# Mutating a nanobody against the molybdopterin synthase catalytic subunit

A helical methionine of the molybdopterin synthase catalytic subunit lay at the heart of the site, touched by framework, CDR2 and CDR3 residues of the starting nanobody. Every structure and every gain, loss or neutral effect described here was computed rather than measured.

Target: MPRIHVQVQTEPFDPTHESTLLLAGHPDVGAMASFVGLVRGDGGLCSMELEHYPGMTESMMTRIAESAVSRFGLLGCTIIHRVGRLTVGAPIVLVLCTAAHRGTAFAAVEFVMDWLKSRAPFWKKEEFSDGRIQWVQPREQDAHSLQRWEDGQGDSPGIASPSSPAPPSKAE

Starting nanobody: EVQLVESGGGQVETGGSLRLSCQASGSISSLYNLAWFRQRPGKEREFVATIIRGFEENTYGSSVKGRFTISRDNAKSTVYLQMNSLKPEDTAVYYCYAQEIGSRSWGQGTQVTVSS

Numbering is sequential along each chain, and residues belong to the binder unless marked as the target's.

## Round 1: Y to D at position 32, R to W at 53, E to Q at 57

Y32 (CDR1) packed on target R119, R53 (CDR2) lay near that like charge, and E57 (CDR2) formed a salt bridge with target R63. The mutant looked like a large step backward in predicted binding. No reliable pose emerged, and no single mutation could be blamed.

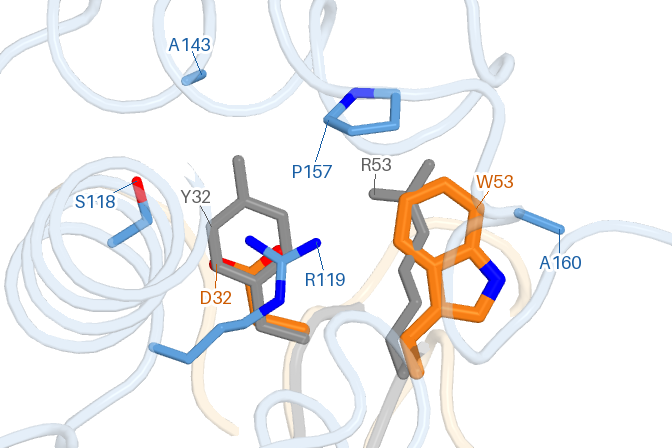
Positions 32 (Y to D) and 53 (R to W) near target R119, with old side chains gray, new ones orange and target residues blue. Dashes in these pictures mark polar contacts in a single prediction; a bond that most other predictions lack is treated as absent in the text.

## Round 2: S to T at position 29, G to L at 54, G to S at 102

S29 (CDR1) had no steady contact, G54 (CDR2) grazed target W115, and G102 (CDR3) grazed target W123 and P138. The modelled hold loosened sharply, leaving no dependable pose. Replacing two glycines may have strained the loops.

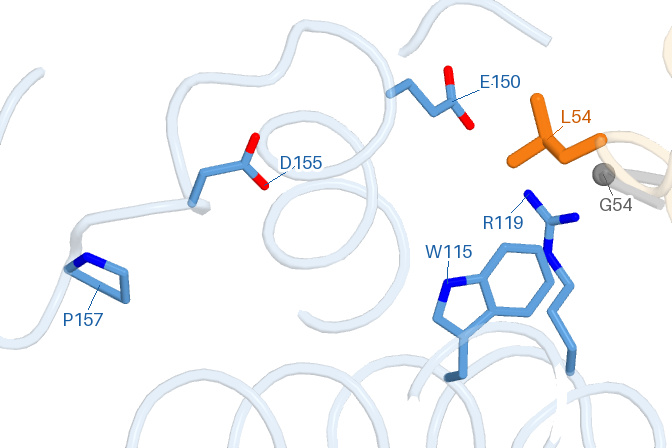
G to L at position 54, near target W115 and R119.

## Round 3: T to E at position 50, G to A at 54

T50 (CDR2) packed on target M56, and G54 skimmed target W115. The variant was predicted to bind far less avidly than the running best. Its placement was uncertain; a charge against methionine was one plausible cause.

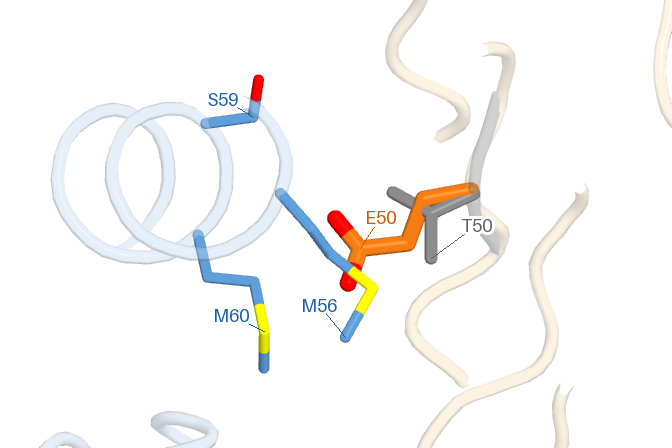
T to E at position 50, overlaid on the earlier pose beside target M56.

## Round 4: A to M at position 35, R to M at 104

A35 (CDR1) brushed target M56. R104 (CDR3) paired with target E51, hydrogen-bonded to target Y53 and packed on target Y53 and W123. In the model, this was a major setback. No credible pose remained, perhaps because methionine cannot form the salt bridge.

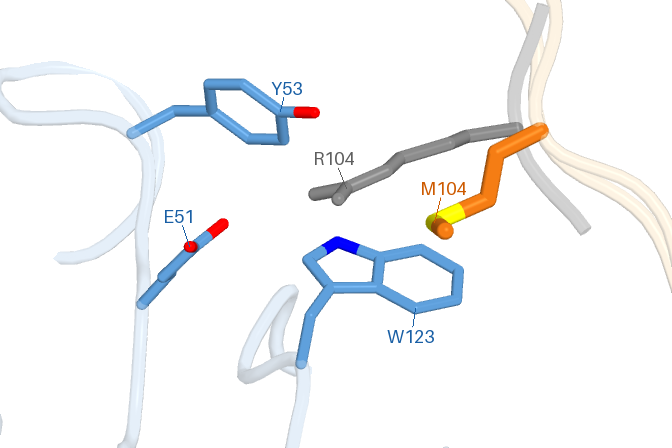
R to M at position 104, overlaid on the earlier pose by target E51, Y53 and W123.

## Round 5: R to L at position 53, F to L at 55, G to N at 102

R53 neighbored target R119, F55 (CDR2) packed on target R63, I64, S67 and W115, and G102 made only glancing contacts. The predicted grip weakened greatly. The pose was unresolved, possibly because leucine covers less surface than phenylalanine.

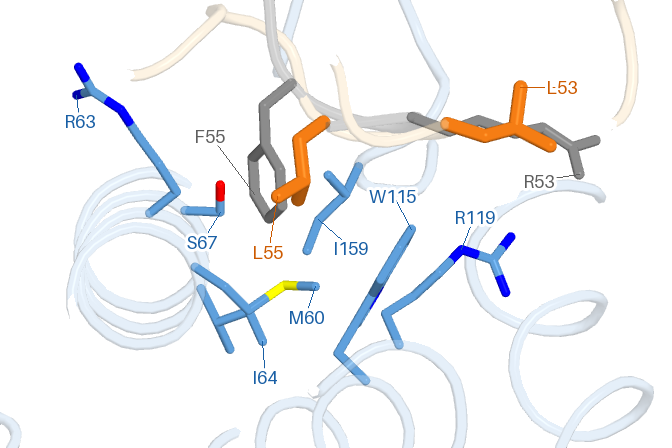
Positions 53 (R to L) and 55 (F to L), near target I64, W115 and R119.

## Round 6: E to R at position 100, I to A at 101

In CDR3, E100 had no steady contact and I101 grazed target P138 and A143. The variant was expected to bind more avidly and became the running best. Neither new residue touched the target consistently, so contacts did not explain the gain.

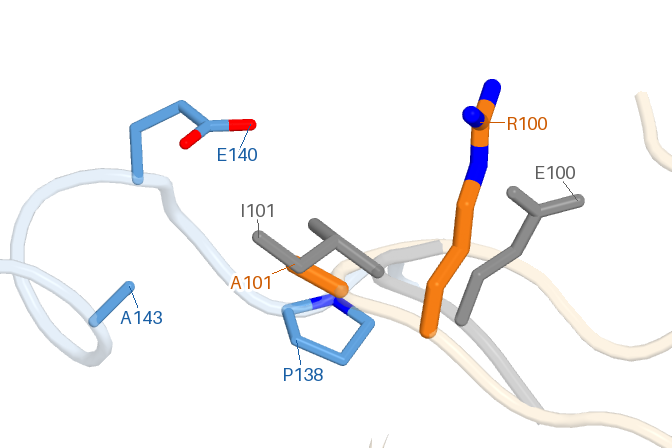
Positions 100 (E to R) and 101 (I to A), near target P138 and E140.

## Round 7: N to E at position 33, Q to R at 99

N33 (CDR1) lightly touched target M60 and R119. Q99 (CDR3) hydrogen-bonded to the target's R119 backbone and packed on target W123. The prediction showed a steep decline, without a trustworthy pose. Two new charges may have suited this largely nonpolar patch poorly.

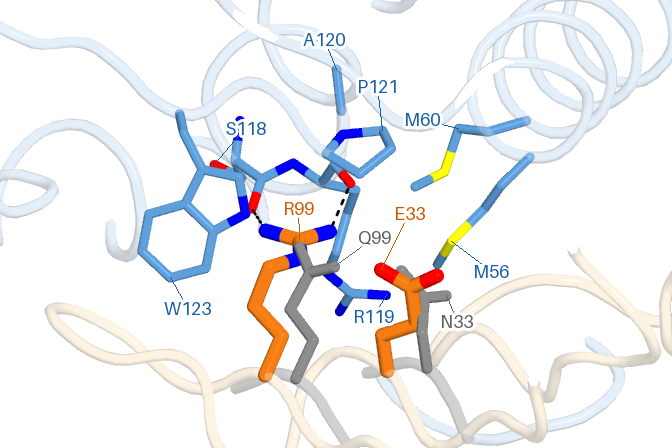
Positions 33 (N to E) and 99 (Q to R), near target M60, R119 and W123.

## Round 8: Y to Q at position 32

Y32 rested on target R119. With glutamine, the computed hold tightened, and the mutation was kept. Q32 retained the packing and added a hydrogen bond to that arginine, which probably helped. N33 and A35 also settled onto target M56, and I52 onto target R119.

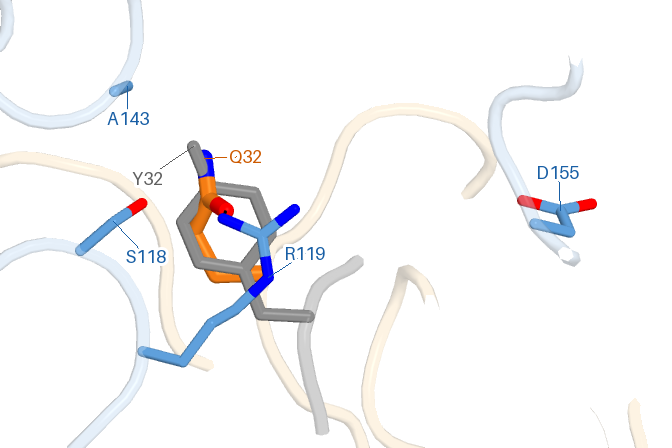
Y to Q at position 32, beside target R119.

## Round 9: E to W at position 57

E57 packed on target R63 and formed a salt bridge with it. The variant was predicted to bind much less avidly. W57 packed on target R63 and S67, but the pose shifted and Q32 lost target R119. The new packing apparently could not offset this and the missing salt bridge.

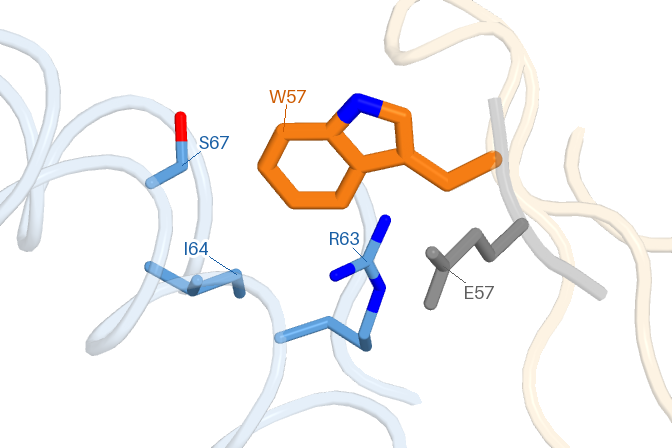
E to W at position 57, beside target R63 and S67.

## Round 10: L to M at position 34, E to P at 56, E to W at 57

L34 (CDR1) and E56 (CDR2) lacked steady contacts, while E57 paired with target R63. This mutant looked like an improvement in predicted binding and was carried forward. In a shifted pose, P56 and W57 both packed on target W115, with W57 also covering target R63 and S67. M34 made no steady contact, and Q32 traded target R119 for P138. Since tryptophan alone had fared badly, proline may have shaped the loop to suit it, though M34 could have contributed.

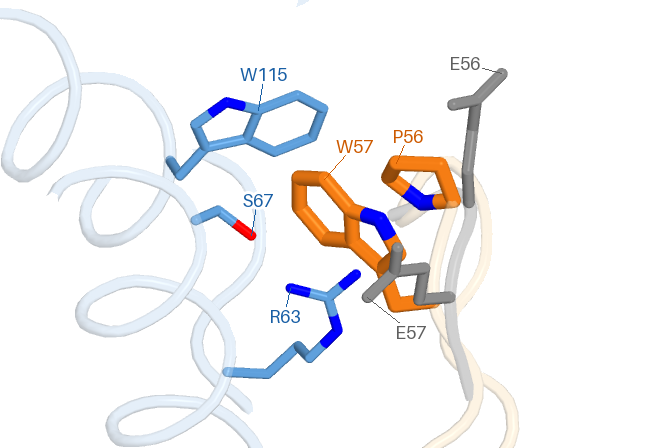
Positions 56 (E to P) and 57 (E to W) near target R63 and W115, with the old binder overlaid on the new pose.

## Round 11: F to Y at position 55, Y to V at 97

F55 lay against target M60, R63, I64, W115 and R119, and Y97 (CDR3) against target Y53 and M56. The modelled hold slackened drastically, and no pose was convincing. A buried hydroxyl or the lost ring could have been responsible.

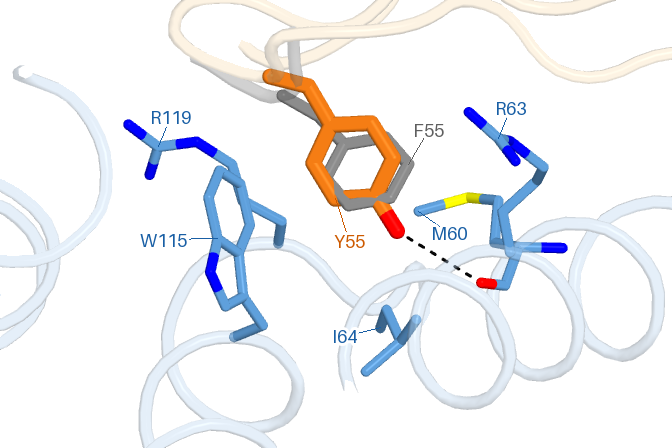
F to Y at position 55, among target M60, I64 and W115.

## Round 12: W to E at position 57, R to E at 100

W57 packed on target R63, S67 and W115, and the R100 backbone by then hydrogen-bonded to target W123. The double reversion was expected to bind far less avidly. E57 regained its salt bridge, but the pose moved, E100 had no steady contact, and R53 again approached target R119. The salt bridge seemingly did not compensate.

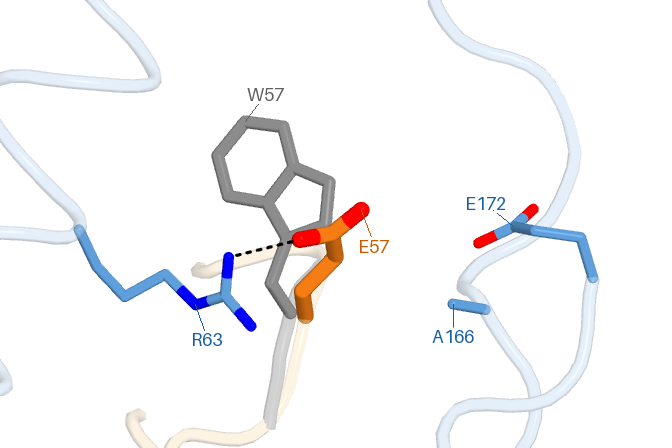
W to E at position 57 near target R63, with the old binder overlaid on the new pose.

## Round 13: G to S at position 54, Q to E at 99

G54 hydrogen-bonded through its backbone to target R119. Q99 bonded to the target's F122 backbone and packed on target W123. The computed result was a large step backward. E99 bonded to target W123 instead, while S54 only brushed target W115 and R119 in a shifted pose. Losing both original bonds probably mattered.

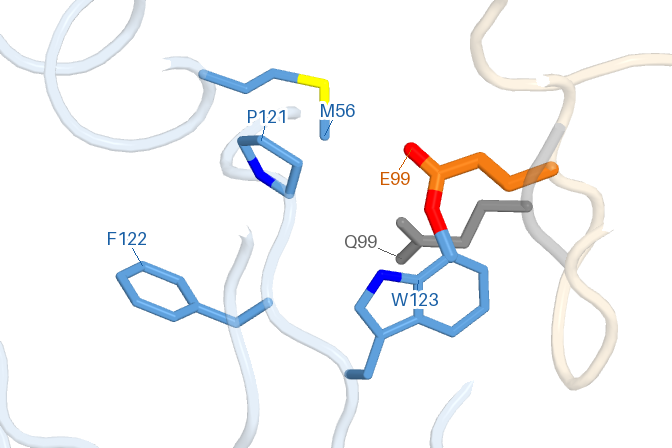
Q to E at position 99, near target F122 and W123.

## Round 14: T to R at position 50

T50 sat against target M56. With arginine, the predicted hold loosened severely, and the binder could not be placed reliably. Together with round 3, this suggested that long, charged side chains fit poorly here.

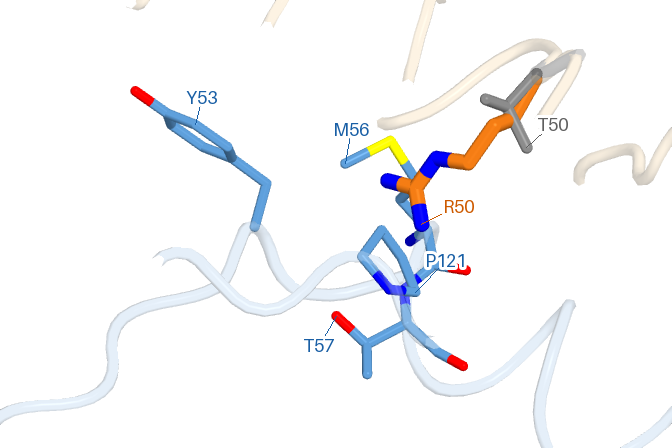
T to R at position 50, overlaid on the earlier pose near target Y53 and M56.

## Round 15: N to L at position 33, S to M at 103

N33 grazed target M56 and P121, and S103 (CDR3) grazed target W123. The variant was predicted to bind more avidly and became the running best. L33 packed on both nonpolar neighbors, whereas M103 stayed peripheral, making leucine the likelier contributor. Y97 lost target M56, and Q99 its bond to target F122.

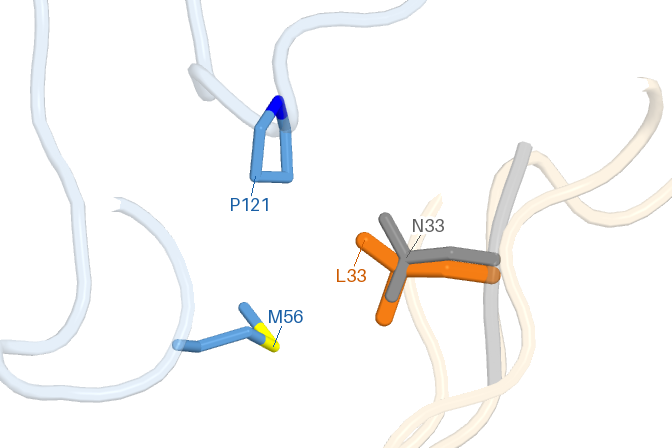
N to L at position 33, against target M56 and P121.

## Round 16: L to I at position 33, G to Q at 54, W to Y at 57

L33 packed on target M56 and P121, G54 bonded to target R119, and W57 covered target R63, S67 and W115. The mutant looked like a step backward in predicted binding. I33 kept its contacts and Q54 added some with target R119, but Y57 reached only target R63, and R100 lost its bond to target W123. The smaller ring was a plausible cause.

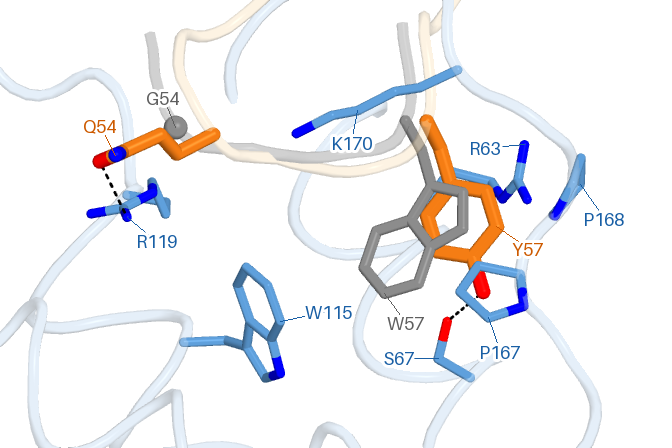
Positions 54 (G to Q) and 57 (W to Y), near target R63, W115 and R119.

## Round 17: L to I at position 33, R to Q at 104

L33 touched target M56 and P121, while R104 paired with target E51 and packed on target W123. The modelled hold loosened greatly. Both positions kept their packing, but the salt bridge disappeared, as did the R100 bond to target W123. As in round 4, the missing charge was a likely factor.

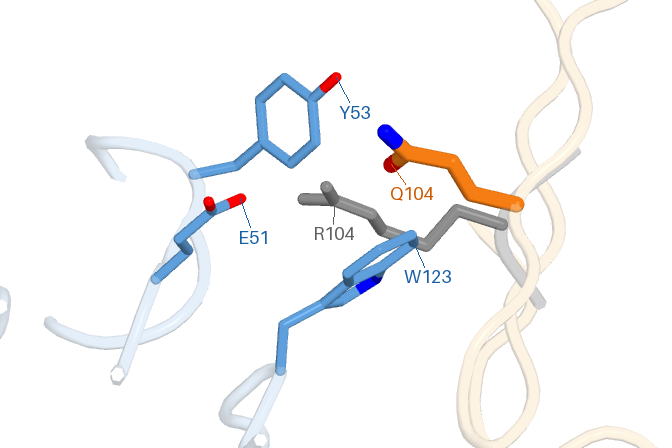
R to Q at position 104, near target E51 and W123.

## The resulting design

The round 15 design was best overall, with a confidently modelled interface and far stronger predicted binding than the start. It carried the mutations from rounds 6, 8, 10 and 15.

Final nanobody: EVQLVESGGGQVETGGSLRLSCQASGSISSLQLMAWFRQRPGKEREFVATIIRGFPWNTYGSSVKGRFTISRDNAKSTVYLQMNSLKPEDTAVYYCYAQRAGMRSWGQGTQVTVSS

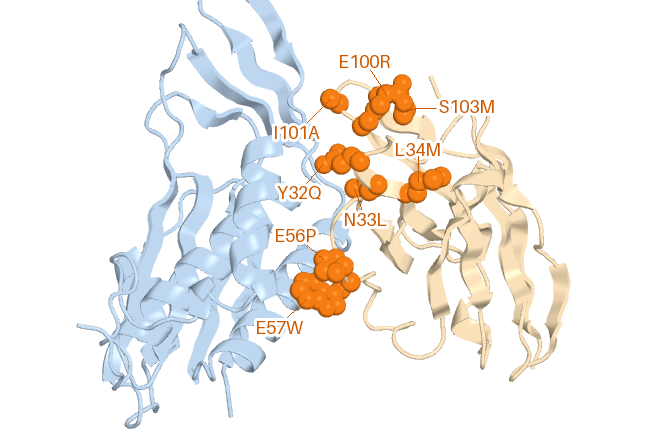
The final complex, with the target pale blue, the binder pale orange and mutated side chains as orange spheres.

## What the target wants

The predictions favored uncharged packing around target Y53, M56, M60 and P121: leucine at 33, compact threonine at 50, isoleucine at 52, and aromatics at 37, 47, 97 and 106. Against the target's R63 and W115, they favored F55 with P56 and W57, the tryptophan helping only in combination. Preferred polar contacts ran from the backbones of 53 and 54 to target R119, from Q99 to the target's P121 backbone, from the R100 backbone to target W123, and from R104 to target E51.

The predictions argued against long, charged residues at 50. Charging position 99, neutralizing 104 and replacing G54 or F55 also appeared unfavorable, although these were tested only alongside other mutations.